Engineer: One arginine stands out on this target, lying against a threonine of the binder and pairing with an aspartate. The target is an HTH rpiR-type domain-containing protein from Pseudomonadota, and the design is an 88-residue minibinder.

Target sequence: MSTRLVLAIQEHYEQLSPSERKLATLILDRIDDMLAYSAKEMADMAGVSKATAARLFRSLGYRDFSEVRAQAREERNRTQPFRNIPSSGETRTSARGLTVATHLQMETDSLARTFEVTRNDELVKAADGLATAPRVWLLGLGVDQGLVYYMRPLLSRIRTDVFSLGAQSGTWAEELAMPSPRDVVLLVLSQHRPAMLERAMEQLTLSRVTVMAVVDVRNAAWARRFSDNVLPCYSTGGPYGYSAMSLISMLHLLAHTTADRLGDRALQRTHLIDDISEALDPG

Starting binder: SRHYRSYSEDNEEQVETVMEDLKLAYDQSLDQINFYFDGGGPDETLDMLLQEALDYFDEFEGAPEPVRELADEYKERLKERVEELKAQ

A model of the two together, with the target as the first chain:
């Protein structure tokens, strides 16, 4: 139960109606398990109307019971200081949309869920493929081109022959003809699937190219049509876009795991690149 | 286009993996709906988030019965959740 809820009840108690006090007293009595009940269930248990429950929470400074639950969960998780926020629901940005605190909570939850479901043997198998293939091709369309741009340098520091499909000056037919059967394509796919992508994956399958995939969870089953190595990631999103943070984190971990698989070869290449960098910009 | 084995009873490992994928997608959909509602979003946006989830689960219409039944169950749960939230 929220410590802040208890304090709010204490501060406002003398201003509450008799019906509101009945519910407030129930809340205090059931403080340890309040999260198990809906606002309607709480009202019924206290013998008050649903309207009385709504008035109580607004009198205490909450928009509704959902805000009370969010605050209680935040306090239980011992969240960062800015998550202990906001007293007032009056600001439209705090009450009606994403705030810094809710954004942080959504992103943190997505990362945790992603790695809770990540199987180490699948991660290691994907890394083995990236380490041992003669060439690695990165595929991401539309907004996922940014994730390819992120991943390519990470892999290029530890091995040669890392390419971006679609970065050449030819058509997509010419691009899709470049991977050979022993190569690996790493697909990066957020929530949106461009219409052309399925056709591209069908062509890669006909060419017998091995595909590995880092994808949003809503694309995992689809990706398994084309790959035995799928690493699902939770993405946060809404009607105006998605967050790629979990995909970026998985790509970083996969690159690191690939470096571990390469062992001394990755170290030697990293040292070579560091030496070249020093030569290009000596101190 | 059929390198991947189809959804069939003969592919028990694939069926179990896809059912796990459905669970992950359901969890994500539910979280998105709950977080957006808690942020005070309008009913139209909740309807849009719901429809995106329903469209995803509809992709499993041709799947083996365990997968299809689970997808249908998750669709109904999400519909009920959105109606519950709008009633608050």
């Amino acid at each position: 139960m929220s410590t802040r809820l208890v304090l709010a009840i204490q501060e406002h108690y003398e201003q509450l109606s008799p019906s509101e006090r009945k519910l407030a007293t129930l809340i205090l009595d059931r403080i340890d398990d309040m999260l198990a009940y809906s606002a309607k269930e709480m009202a019924d248990m206290a013998g008050v109307s649903k309207a009385t429950a709504a008035r109580l929470f607004r009198s205490l400074g909450y928009r509704d019971f959902s805000e009370v639950r969010a605050q209680a969960r935040e306090e239980r998780n011992r969240t960062q200081p800015f998550r202990n926020i906001p007293s007032s629901g009056e600001t439209r940005t705090s009450a009606r949309g994403l705030t810094v605190a809710t954004h942080l909570q959504m992103e943190t939850d997505s990362l945790a869920r992603t790695f809770e479901v990540t199987r180490n043997d699948e991660l290691v198998k994907a890394a083995d493929g990236l380490a041992t293939a003669p060439r690695v091709w990165l595929l991401g369309l539309g907004v996922d081109q940014g994730l390819v741009y992120y991943m390519r340098p990470l892999l290029s520091r530890i091995r040669t022959d890392v390419f971006s499909l679609g970065a050449q000056s030819g058509t997509w037919a010419e691009e899709l003809a470049m991977p050979s059967p022993r190569d690996v394509v790493l697909l990066v796919l957020s929530q949106h699937r461009p219409a052309m992508l399925e056709r591209a994956m069908e062509q890669l399958t006909l060419s017998r190219v091995t595909v590995m995939a880092v994808v949003d969870v809503r694309n995992a089953a689809w990706a398994r049509r084309f790959s035995d190595n799928v690493l699902p990631c939770y993405s946060t999103g809404g009607p105006y876009g998605y967050s790629a943070m979990s995909l970026i984190s998985m790509l970083h971990l996969l690159a690191h795991t690939t470096a571990d698989r390469l062992g001394d070869r990755a170290l030697q290449r990293t040292h070579l690149i560091d030496d070249i960098s020093e030569a290009l910009d000596p101190g | 286009s059929r390198h991947y084995r189809s959804y069939s009873e003969d592919n028990e490992e694939q069926v179990e993996t896809v059912m796990e994928d459905l669970k992950l997608a359901y969890d994500q959909s539910l979280d998105q709906i709950n977080f957006y509602f808690d942020g005070g979003g309008p009913d139209e946006t909740l309807d849009m988030l719901l429809q995106e989830a329903l469209d995803y689960f509809d992709e499993f219409e041709g799947a083996p019965e365990p997968v299809r039944e689970l997808a249908d169950e998750y669709k109904e749960r999400l519909k009920e959740r959105v109606e519950e939230l709008k009633a608050q």

Analyst: That is the target's Arg224, which meets the binder's first helix. Every structure and binding change we discuss is a computational prediction, with no measurement behind it. Each step is compared with the baseline, the best design so far.

Engineer: Is lysine in place of the binder's Asp21 a gain-of-affinity mutation?

Analyst: No, predicted affinity falls sharply. Asp21, in helix 1, forms a salt bridge with target Arg224 and rests against Ala220 and Ala221. The variant has no reliable bound arrangement, so its contacts are unknown, but lysine probably turns attraction to the arginine into repulsion. Asp21 stays.

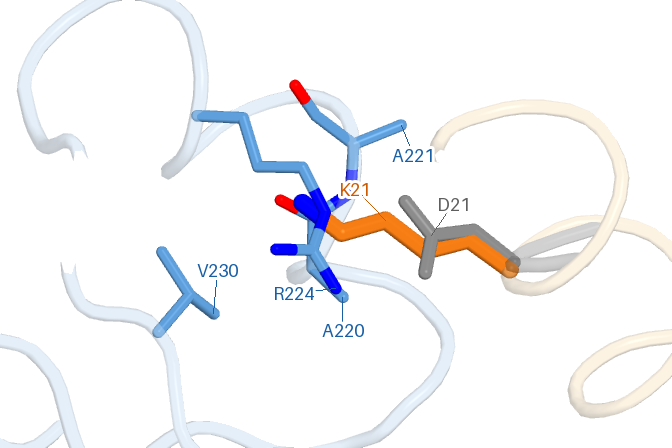
Lysine (orange) in place of Asp21 (gray), overlaid on the earlier pose, with target Ala220, Ala221 and Arg224 in blue. These views use one predicted model apiece and draw its polar contacts as dashes; the text counts only contacts that most of the models share.

Engineer: With asparagine in place of Arg2, does the binder bind more or less avidly?

Analyst: Apparently neither; predicted binding looks unchanged. Arg2, in the opening loop, has no lasting contact. Asparagine meets target Thr210 and hydrogen-bonds to the backbone of Phe226, but that brings no evident benefit, and the baseline stands.

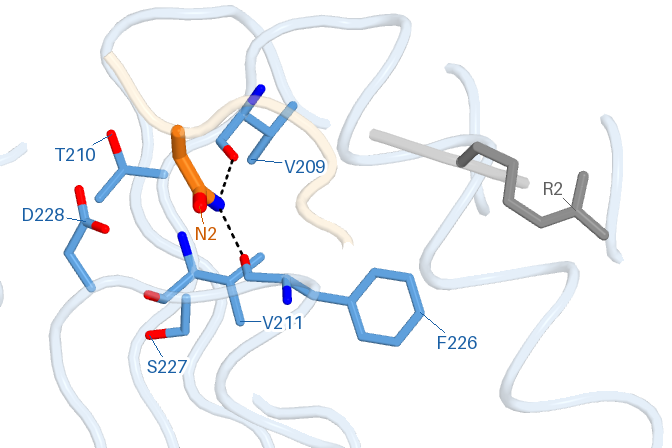
Asparagine in place of Arg2, with target Thr210 and Phe226.

Engineer: Does valine in place of Gln88 enhance binding?

Analyst: No, modelled binding is essentially unaltered. The binder shifts, but neither side chain engages the target steadily from the end of the chain. Gln88 remains.

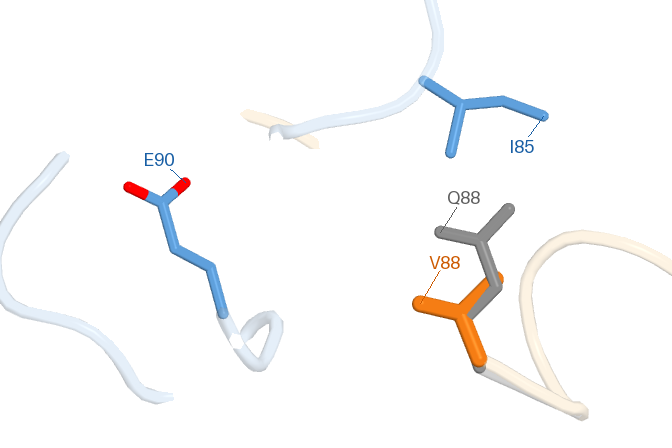
Valine in place of Gln88, with target Ile85 and Glu90.

Engineer: Rate asparagine in place of the binder's Phe35.

Analyst: Most likely neutral, by prediction. Both residues lie against target Met106 from helix 1, although the pose changes. That suggests the contact does not require an aromatic ring. Phe35 is retained.

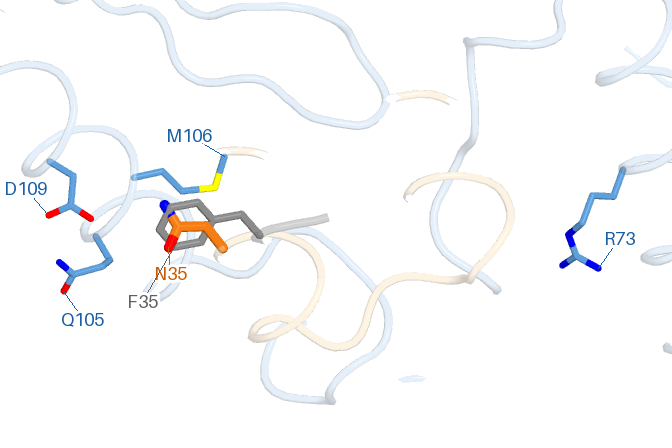
Asparagine in place of Phe35, with target Gln105, Met106 and Asp109.

Engineer: Does the binder gain affinity from aspartate in place of Ala87?

Analyst: No, computed affinity is about the same. The binder moves, but this helix 3 position has no steady partner on the target before or after, so the new charge seems to have little to act on. Ala87 stays.

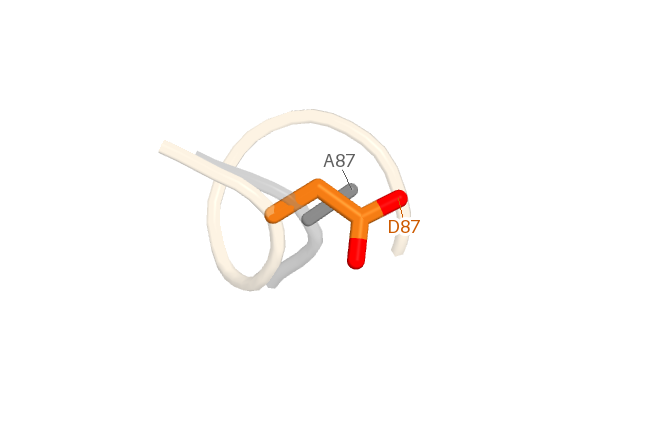
Aspartate in place of Ala87, with no target residue near enough to show.

Engineer: Is binding more or less avid with phenylalanine in place of Tyr4?

Analyst: Neither, the prediction suggests. Tyr4, in the binder's opening loop, leans on target Arg225. Phenylalanine, which lacks the hydroxyl, keeps no steady contact, and in the shifted pose binder Gln32 loses its hydrogen bond to target Arg218. Both losses appear tolerable here, and the baseline is unchanged.

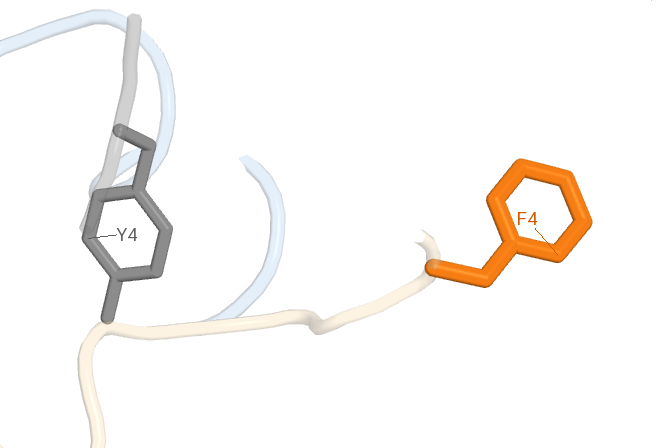
Phenylalanine in place of Tyr4, with no target residue close enough to draw.

Engineer: Does the variant with leucine in place of Asp31 enhance binding?

Analyst: Yes, it enhances predicted binding. Asp31, in helix 1, forms a salt bridge with target Arg113; leucine instead nestles against that arginine as the binder repositions. Arginine has a hydrocarbon stem as well as a charged tip, and binder Asp27 already supplies a counter-charge. Nonpolar contact may therefore be worth more than a second carboxylate, which is costly to strip of water. Leu31 joins the baseline.

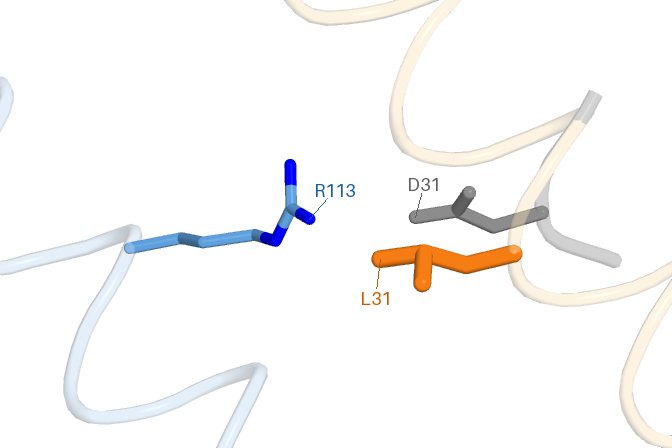
Leucine in place of Asp31, with target Arg113.

Engineer: How would you rate phenylalanine in place of Asp10?

Analyst: Most likely beneficial, with a large predicted gain. Asp10 has no stable contact from its loop, whereas phenylalanine lies against target Arg224 and Arg225. An aromatic face suits arginine, offering both nonpolar surface and attraction to the positive charge.

The pose also changes: binder Tyr4 reaches target Glu202, binder Arg5 gains a backbone hydrogen bond with target Arg225, and binder Tyr7 meets target Ala221. The ring plausibly anchors the loop so that its neighbors can engage. Phe10 is carried forward with Leu31.

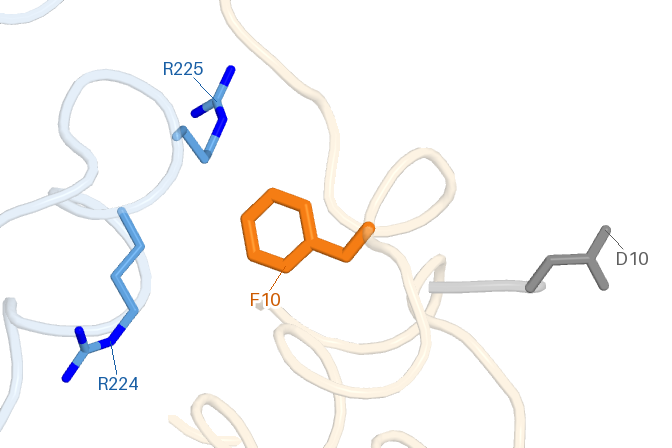
Phenylalanine in place of Asp10, with target Arg224 and Arg225.

Engineer: Is phenylalanine in place of Glu20 a gain-of-affinity mutation?

Analyst: No, predicted affinity holds level. Glu20, in helix 1, has no steady partner in this baseline, and the ring finds target Val117. As the binder shifts, though, its Arg5 and Tyr36 lose hydrogen bonds to the target backbone at Arg224 and Gly238, and its Asp27 loses the salt bridge to target Arg113. The gain and losses may cancel. Glu20 stays.

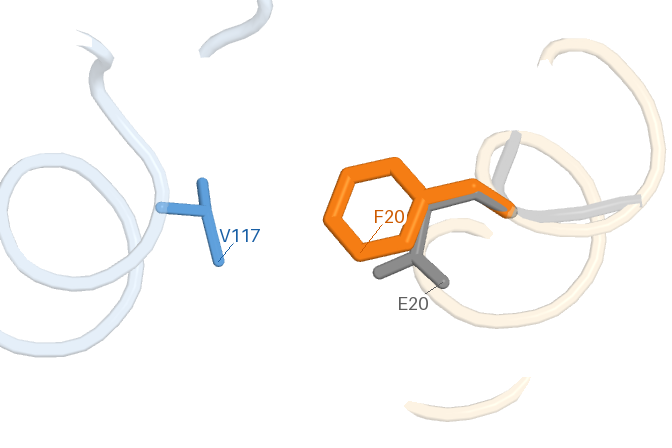
Phenylalanine in place of Glu20, with target Val117.

Engineer: With lysine in place of Tyr56, does the binder hold on more or less avidly?

Analyst: Far less avidly, it seems from the prediction. Tyr56, in helix 2, rests against target Arg218. Lysine hydrogen-bonds to target Asn219 but brings a positive charge close to target Arg193.

In the altered pose, binder Gln28 and Ser29 lose their hydrogen bonds to target Asp216 and Arg218, and binder Val18 leaves target Ala221. Binder Ala25 and Gln28 now touch Arg218, and binder Tyr4 touches target Arg225, evidently without compensating. Repulsion and loss of the ring probably both contribute. Tyr56 is kept.

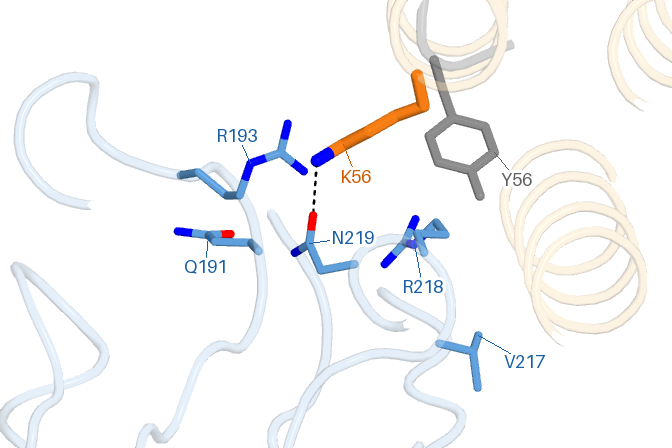
Lysine in place of Tyr56, with target Arg193, Arg218 and Asn219.

Engineer: Does glutamate in place of Ser1 enhance binding?

Analyst: No, computed binding is much the same. The binder's first residue only grazes target Leu206 as serine and has no regular contact as glutamate. The pose shifts, and binder Asp27 and Tyr36 lose their links to target Arg113 and Gly238 at no apparent cost. Ser1 remains.

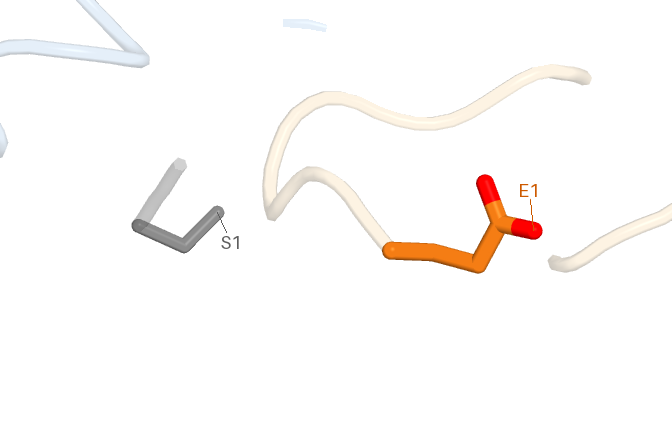
Glutamate in place of Ser1, with no target residue within drawing range.

Engineer: Rate lysine in place of the binder's Arg2.

Analyst: Neutral, most likely, as modelled. Lysine preserves the charge and brushes target Thr205, where arginine has no settled contact. With the binder repositioned, its Phe35 gains contact with target Gln105, while its Asp27 loses the bridge to target Arg113. Neither replacement at this loop position matters much, so Arg2 stays.

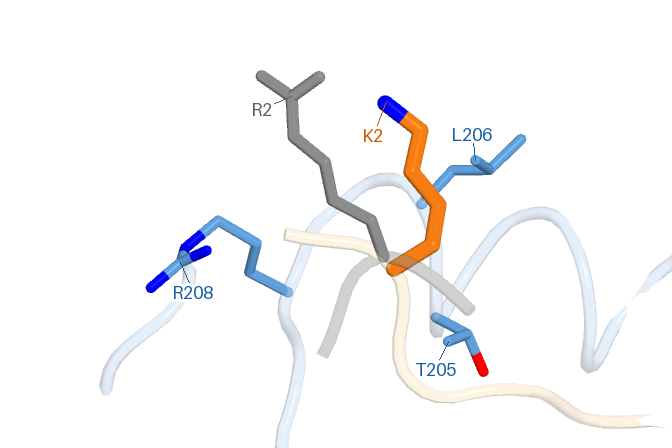
Lysine in place of Arg2, with target Thr205, Leu206 and Arg208.

Engineer: Is there an affinity gain from glutamate in place of Pro42?

Analyst: No, expected affinity is unchanged. Neither residue holds the target from this loop between helices. The pose adjusts so that binder Tyr4 lies against target Arg225 and hydrogen-bonds to it and to Glu198, while binder Tyr36 loses its bond to the backbone of target Gly238. The baseline keeps proline.

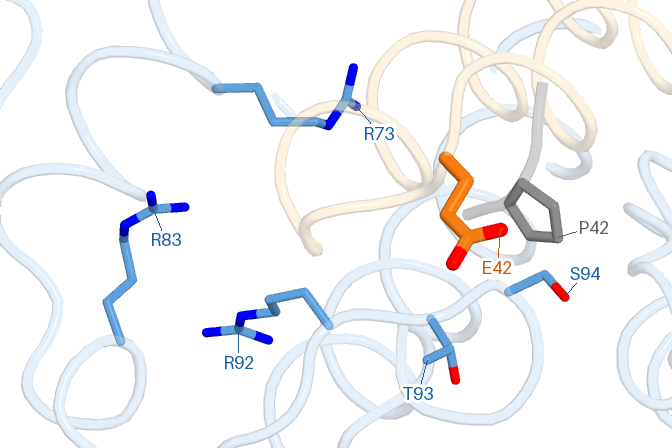
Glutamate in place of Pro42, with target Arg73, Arg83 and Arg92.

Engineer: With aspartate in place of Lys23, is binding more or less avid?

Analyst: More avid, according to the prediction. Lys23, in helix 1, has no persistent contact, and aspartate only skims target Ser66, Ala70 and Arg73, so its own contacts explain little. In the new pose, however, binder Glu20 forms a salt bridge with target Arg69, binder Asp27 hydrogen-bonds to target Asn77, and binder Leu31 meets target Asp109. Binder Leu24 and Tyr36 give up contacts with target Tyr234 and Gly238.

Reversing the charge may let this side of the binder approach an arginine-rich target helix. Asp23 enters the baseline.

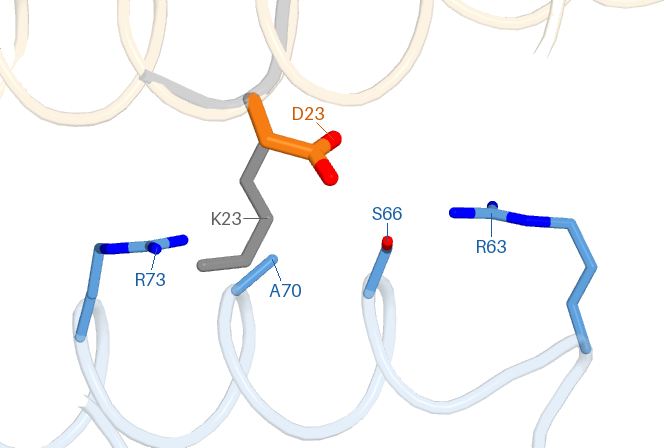
Aspartate in place of Lys23, with target Arg63, Ser66, Ala70 and Arg73.

Engineer: Does leucine in place of Gly39 enhance binding?

Analyst: No, modelled binding is unaltered. Gly39, in helix 1, just reaches target Gly97, while leucine sits against target Thr102. The extra nonpolar contact seems to add little, and glycine stays.

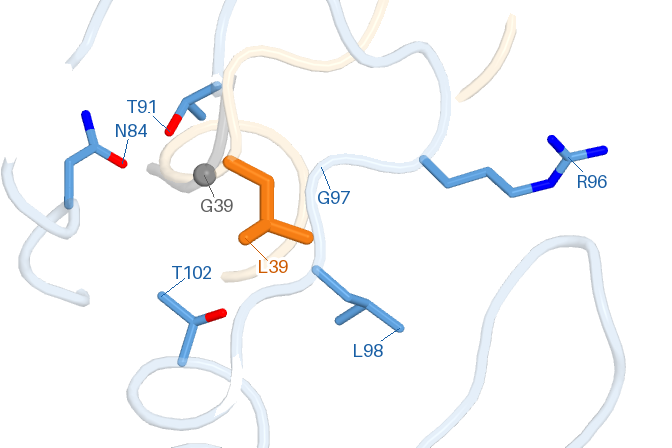
Leucine in place of Gly39, with target Gly97, Leu98 and Thr102.

Engineer: How does histidine in place of Asn34 rate?

Analyst: Probably neutral for predicted binding. Asn34, in helix 1, lightly touches target Asn77; histidine fits against target Asn77, Pro81 and Phe82. Binder His3 also gains contact with target Thr205 and Arg208. But binder Met48 leaves target Pro239, and binder Glu52 loses its hydrogen bond to target Tyr242, perhaps an even exchange. Asn34 remains.

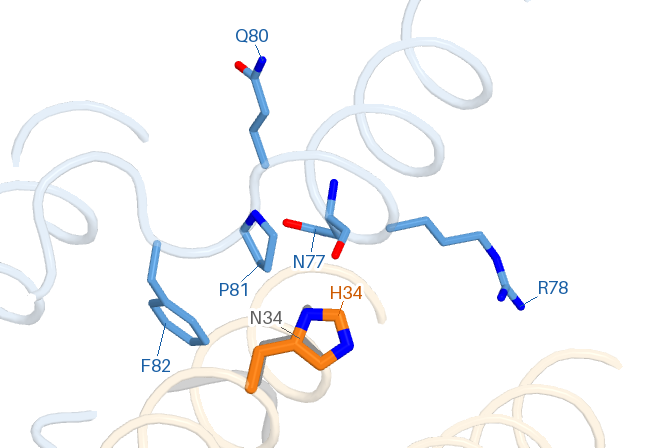
Histidine in place of Asn34, with target Asn77, Pro81 and Phe82.

Engineer: Which design comes out best overall?

Analyst: The one with phenylalanine in place of Asp10, aspartate in place of Lys23 and leucine in place of Asp31. Its predicted binding is far better than the starting binder's, and its interface is modelled with confidence.

Final binder: SRHYRSYSEFNEEQVETVMEDLDLAYDQSLLQINFYFDGGGPDETLDMLLQEALDYFDEFEGAPEPVRELADEYKERLKERVEELKAQ

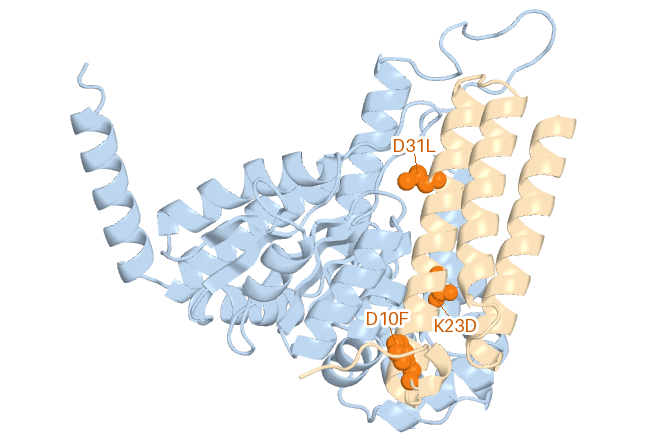
The final complex, with the target pale blue, the binder pale orange, and binder Phe10, Asp23 and Leu31 as orange spheres.

Engineer: So what does this target want from a binder?

Analyst: The predictions favor a binder that complements the target's arginines, with the chemistry depending on position. They favor an acid at binder position 21 to pair with target Arg224, and another at 23, near target Arg73. They favor aromatic rings at binder position 10, against target Arg224 and Arg225, and at 56, against target Arg218. At binder position 31, nonpolar leucine beats aspartate beside target Arg113, so a salt bridge is not always the best partner for an arginine.

The final model also has binder Leu24 against target Val117 and Val217, hydrogen bonds from binder Gln28 to target Asp216 and from binder Ser29 to target Arg218, and a salt bridge from binder Glu59 to target Arg193. No mutation tests those positions directly.

The predictions argue against lysine at binder positions 21, 23 and 56, all near target arginines. They offer little reward for changing the chain ends, or for the added contacts at positions 20, 34 and 39.